# Fitting a minibinder to thiopurine S-methyltransferase

The surface this binder covers on thiopurine S-methyltransferase from Hyalangium is a patchwork of helices and loops. Prolines and other nonpolar residues make up much of it, with charged and polar side chains among them.

Target sequence: MESQFWHERWQQGQIAFHQPEVEKFLGAHFERLGLARGATVFVPLCGKSLDMLWLVSQGYQVVGVELSPIACEAFFSENRIEAATPVTEGPFRVHRAKHQPITLYEGDFFQLSARQTGPLAAFYDRASLIALPPAMRERYAEHFQREMLAPSTSGLLLTVAYQSNTFPGPPFSIPSEEVHRLWGERFQLEQVGQGEEVVGPPTQRISTAKSAWLLTPKAGR

Starting binder, 85 residues: MEELVDRAKEVAKELASGYSDDYDDGGYDFVEFQFLPLFYIDATDEDIENAVDKFIDLWLGEDVEDREELKEGFVAVVKELLENR

Every structure here is predicted, and every verdict on binding is computed from those structures rather than measured.

At the start, the binder's second helix sets F33 against target A127, I130, A131, P170 and P171, and Y40 against target L67, D108, F110 and M136. From the third helix, L58 and W59 reach the target loop around P201. Each candidate makes swaps in the parent, the best design so far.

## 1. Y19L, Y23K and Q34Y

The predicted change in binding for Y19L, Y23K and Q34Y is essentially none. Binder L19 settles on target V199 and G200, Y34 firms up a faint contact with target P170, and K23 finds no steady partner. The pose shifts and binder Y28 leaves target G47, so gains and losses may cancel. The parent stays.

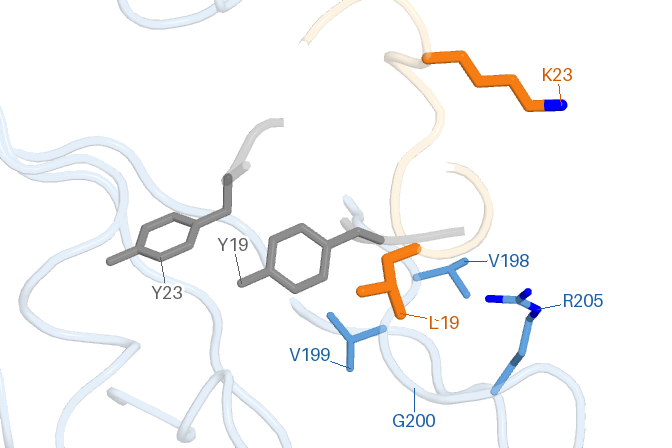
Y23K and Y19L near target V198, V199, G200 and R205, with the old binder laid onto the new pose; old side chains are gray, new ones orange and target residues blue. Throughout, dashed lines are the polar contacts of just the one model drawn; the text counts only contacts that most of the models share.

## 2. Y28Q, F33S and P37V

Were the binder to take on Y28Q, F33S and P37V, the expected result would be a large loss of binding. The candidate cannot be placed reliably and is dropped. In the parent, Y28 rests on target G47, and P37 on target P133 and M136. A small, polar serine probably cannot cover the nonpolar patch under binder F33, though any of the swaps could contribute.

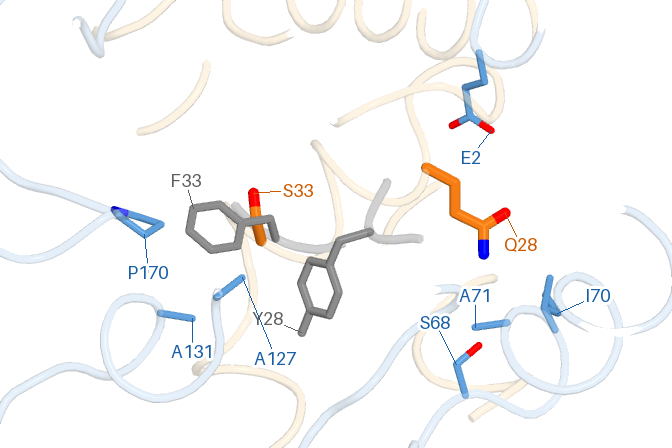
Y28Q and F33S laid onto the parent's pose, near target S68, I70, A127, A131 and P170.

## 3. D25I and G26F

The D25I and G26F variant, modelled with the target, seems about the same as a binder. Both loop positions originally just graze the surface. In a shifted pose, binder F26 lies against target R126, A127 and I130, while I25 holds no contact. The added packing brings no clear benefit, and the parent stays.

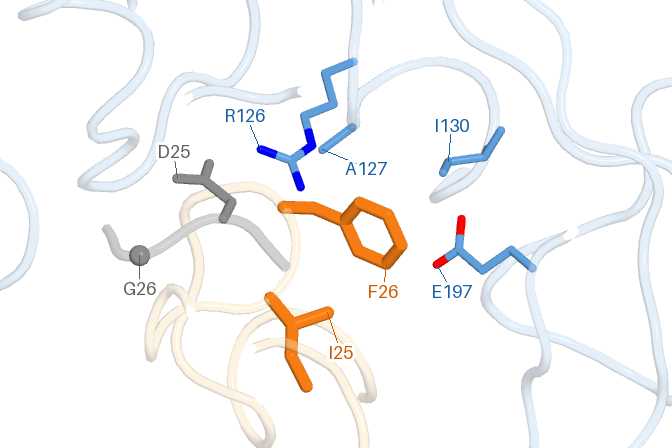
G26F and D25I near target R126, A127, I130 and E197, with the old binder laid onto the new pose.

## 4. D21L, D25M and E32G

Following D21L, D25M and E32G, predicted binding is largely unaltered. These acidic residues had little or no hold on the target, and their replacements make no lasting contact. As the pose moves, binder D24 meets target L50 and binder Y28 trades target G47 for I70, but binder D29 nears the like-charged target E66. The swaps are not kept.

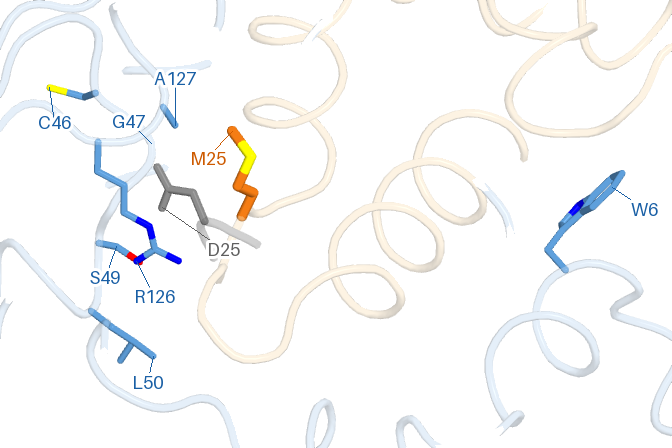
D25M with target S49, L50, R126 and A127.

## 5. Y23F, E32Y and F33W

For Y23F, E32Y and F33W, the predicted change in binding is an increase. Where binder E32 only brushed target S68 and A71, Y32 lies against target E66 and S68 and hydrogen-bonds to E66. Binder W33 keeps the phenylalanine's packing and adds a hydrogen bond to the backbone of target A127, something its ring NH makes possible. Binder F23 has no steady contact.

The pose also shifts, letting binder Y28 hydrogen-bond to target S68 and rest on I70. Rings that both pack and donate hydrogen bonds plausibly explain the gain, although no swap is tested alone. This candidate becomes the parent.

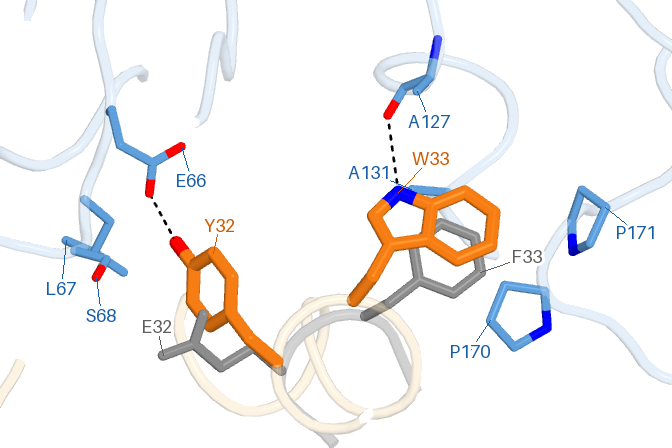
F33W and E32Y among target E66, S68, A127, A131, P170 and P171.

## 6. K9I and Y40E

Were the binder to adopt K9I and Y40E, predicted binding would fall sharply. No dependable pose emerges, and the parent stays. Binder K9 had no stable contact, so suspicion falls on Y40E, which would replace a ring among nonpolar target residues with a negative charge beside target D108.

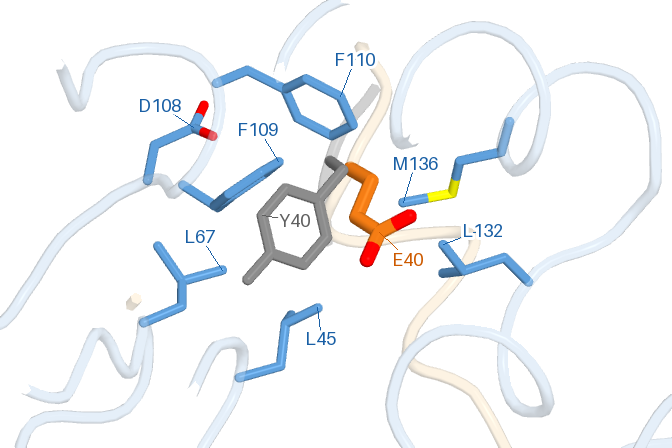
Y40E laid onto the parent's pose, near target L45, L67, D108, F110 and M136.

## 7. Y19H, P37A and Y40N

Modelled with the target, the Y19H, P37A and Y40N variant appears a far weaker binder. Its placement is uncertain, and it is set aside. The parent's Y19 lies on target G200, while its P37 and Y40 both touch target M136. Smaller side chains may leave these surfaces poorly covered, but their effects cannot be separated.

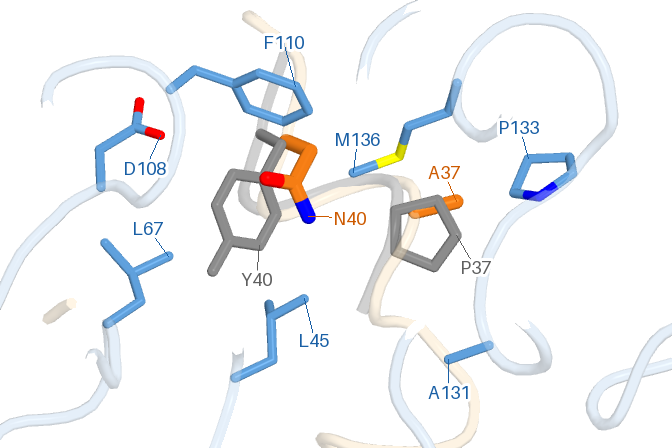
Y40N and P37A laid onto the parent's pose, near target L67, D108, F110, P133 and M136.

## 8. W33R and V77H

Following W33R and V77H, computed binding is greatly reduced, with no trustworthy pose. Binder V77 had no steady role at the interface, which makes W33R the likelier cause. Arginine can donate hydrogen bonds, but its charge is a poor match for target I130, A131 and the nearby prolines. The parent stays.

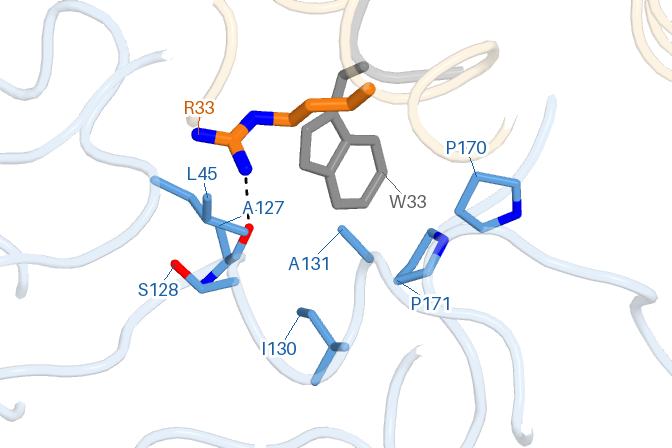
W33R with target A127, I130, A131, P170 and P171.

## 9. D25N, W33A and W59Y

The predicted change in binding for D25N, W33A and W59Y is a large decrease. The candidate finds no convincing position and is discarded. It gives up the charge behind binder D25's salt bridge to target K48, removes the ring at binder position 33, and shrinks the one lying on target G200 and P201. Each loss could matter.

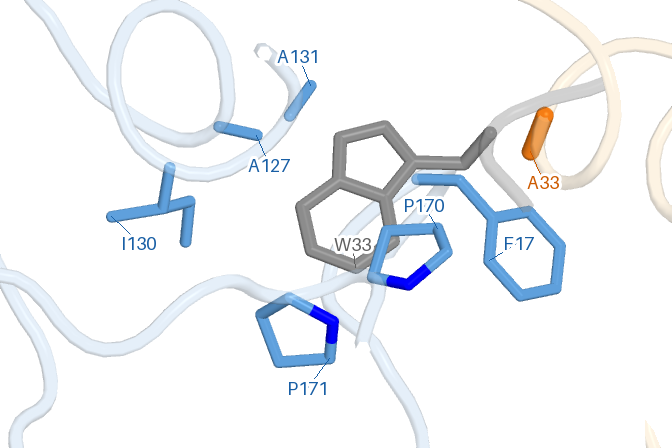
W33A with target F17, A127, I130, A131, P170 and P171.

## 10. Y19I, G27N and Y40R

Were the binder to carry Y19I, G27N and Y40R, a severe loss of binding would be expected. The pose is unresolved, and the parent stays. Acidic, neutral polar and basic replacements for binder Y40 have now all accompanied large losses, suggesting that the missing ring matters more than any particular charge. Changing binder Y19 or the flexible G27 may also hurt.

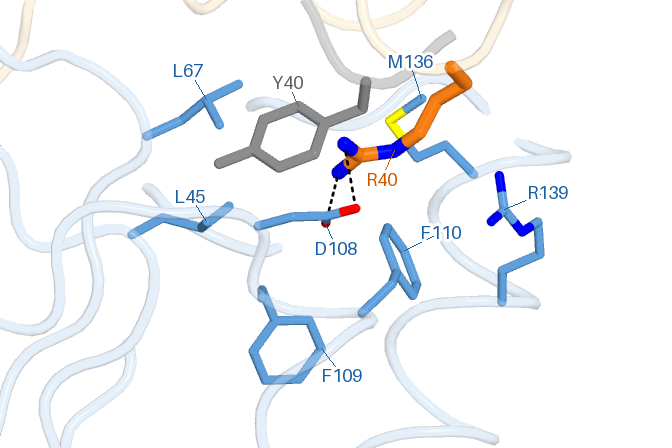
Y40R with target L45, L67, D108, F110, M136 and R139.

## 11. L58F

The L58F variant, modelled in the complex, is seemingly a stronger binder. Leucine touched target F167, P168 and P201; phenylalanine keeps these and reaches T166, G200, Q204 and I206. The broader ring appears to span these target loops better. In the adjusted pose, binder K54 also meets target P168, and binder Q34 hydrogen-bonds to the backbone of target P170. Made alone, this swap earns the credit and is carried forward.

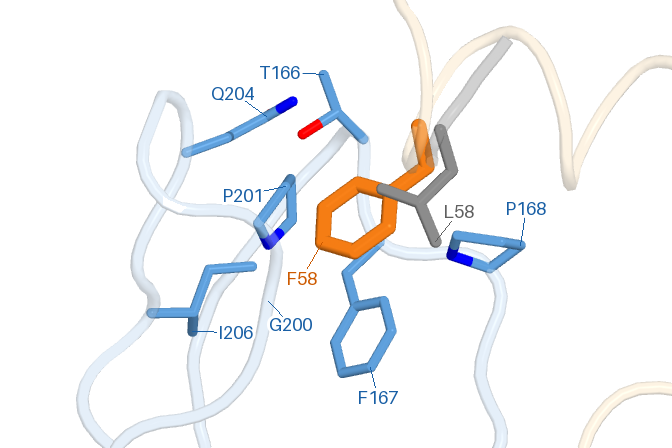
L58F among target T166, F167, P168, G200, P201, Q204 and I206.

## 12. D29S

Following D29S, predicted binding is enhanced. Binder D29 formed a salt bridge with target K48, which the serine hardly touches, so the contacts do not explain the gain. One possibility is that binder D25 already pairs with that lysine, and another acid costs more in shed water than it returns. S29 joins the parent.

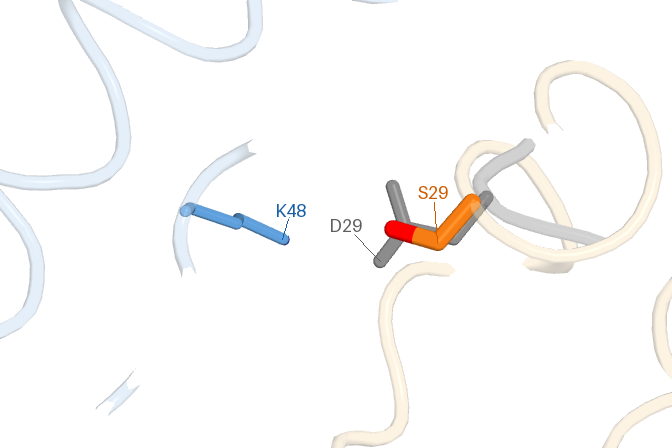
D29S beside target K48.

## 13. Q34R and N84Q

For Q34R and N84Q, the computed change in binding is an increase. Binder R34 loses the glutamine's hydrogen bond to target P170, and Q84 only skims target S3, P69 and I70, where N84 skimmed P69. The benefit may be indirect, since binder F23 now rests on target P20 and binder P37 on target P170. Both swaps are kept, their separate effects unknown.

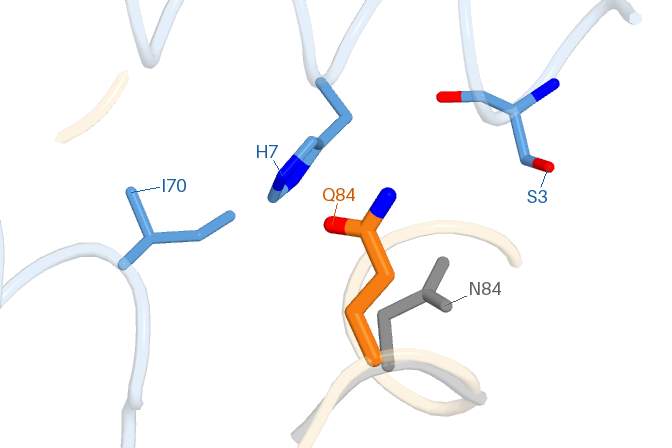
N84Q near target S3, H7 and I70.

## 14. D6E, P37M and Y40N

Were the binder to take on D6E, P37M and Y40N, predicted binding would drop steeply. The model cannot settle on a pose, and the parent stays. Binder D6 merely grazed target F5, whereas P37 sat against target P133 and P170, and Y40 against target L45, L67, D108, F110 and M136. Disrupting that packing is the likelier explanation.

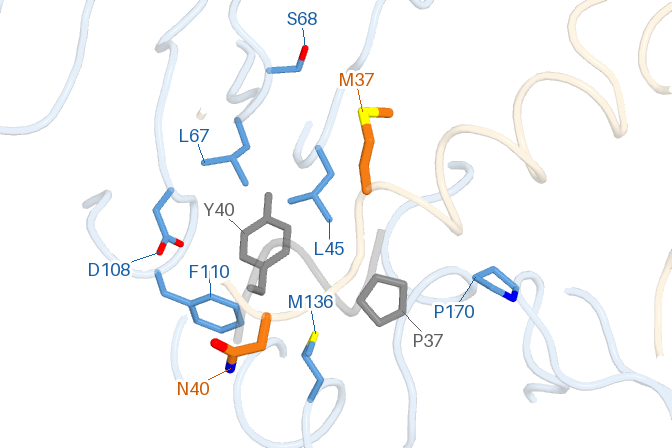
Y40N and P37M laid onto the parent's pose, near target L45, L67, F110, M136 and P170.

## 15. M1Y, D6M and F58M

The M1Y, D6M and F58M variant, modelled with the target, looks like a weaker binder. Binder Y1 and M6 make no steady contact. M58 retains target F167 and P168 but loses G200, P201, Q204 and I206, along with a backbone hydrogen bond to Q204. A slender, flexible chain seems less able than a ring to span both loops. The parent stays.

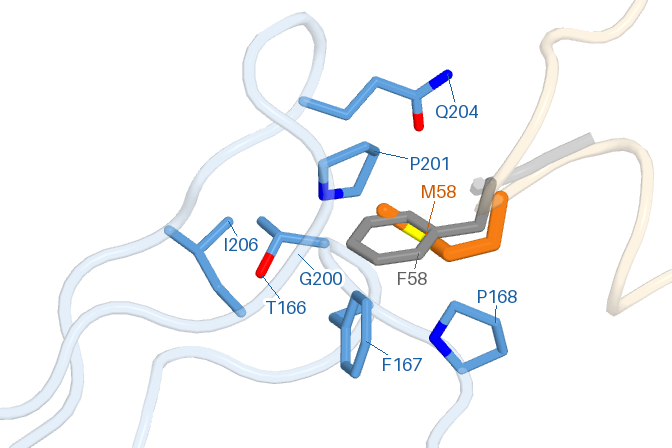
F58M among target F167, P168, G200, P201, Q204 and I206.

## 16. Y19E, G27A and K54E

Following Y19E, G27A and K54E, predicted binding is much reduced. Binder positions 19 and 27 lose only glancing contacts with target G200 and W10, and E54 still lies on target P168. The pose shifts, however: binder F23 leaves target P20 and K48, and binder D25 loses its salt bridge to K48. The swaps may act by displacing this binder loop, and none is kept.

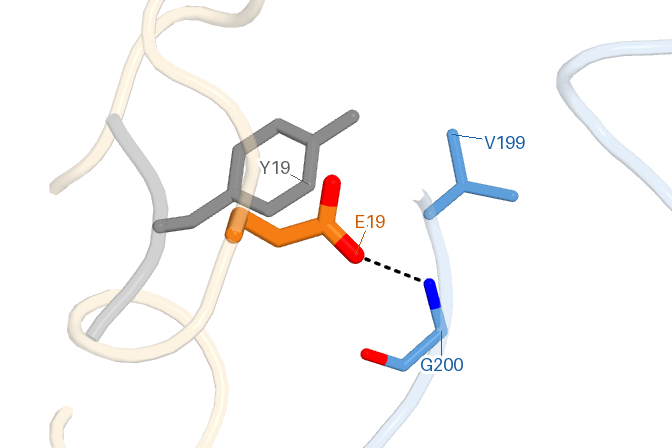
Y19E near target V199 and G200.

## What this target wants

The best design is candidate 13, which carries Y23F, D29S, E32Y, F33W, Q34R, L58F and N84Q. It is predicted to bind far better than the start, with a confidently modelled interface.

Final sequence: MEELVDRAKEVAKELASGYSDDFDDGGYSFVYWRFLPLFYIDATDEDIENAVDKFIDFWLGEDVEDREELKEGFVAVVKELLEQR

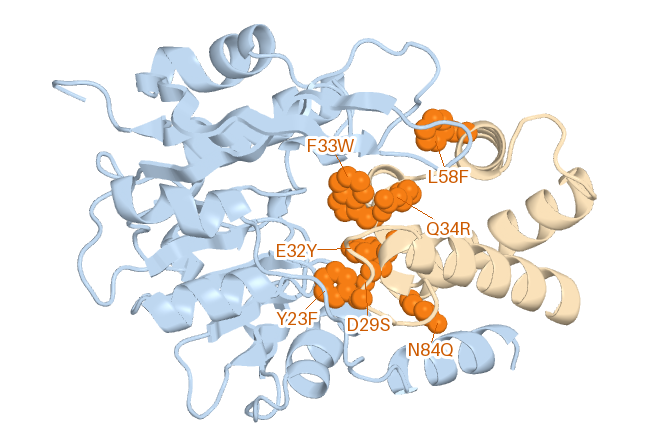
The final complex, with the target pale blue, the binder pale orange and side chains that differ from the start as orange spheres.

The predictions favor aromatic anchors at binder positions 33, 40 and 58. Tryptophan at 33 covers a nonpolar patch while hydrogen-bonding to the backbone of target A127. Tyrosine at 40 fits among target L45, L67, F110 and M136. Phenylalanine at 58, the only anchor tested alone, spans the target loops around F167 and P201.

Around these, the favored design offers hydrogen bonds from binder Y28 and Y32 to target S68 and E66, and keeps proline at binder position 37. Near target K48, it retains binder D25 and does better with serine than aspartate at 29.

The predictions argue against small or charged residues at binder positions 33 and 40 and against methionine at 58, though those swaps always came with others. Simply adding nonpolar side chains at binder loop positions 21, 25 and 26 brings no predicted gain.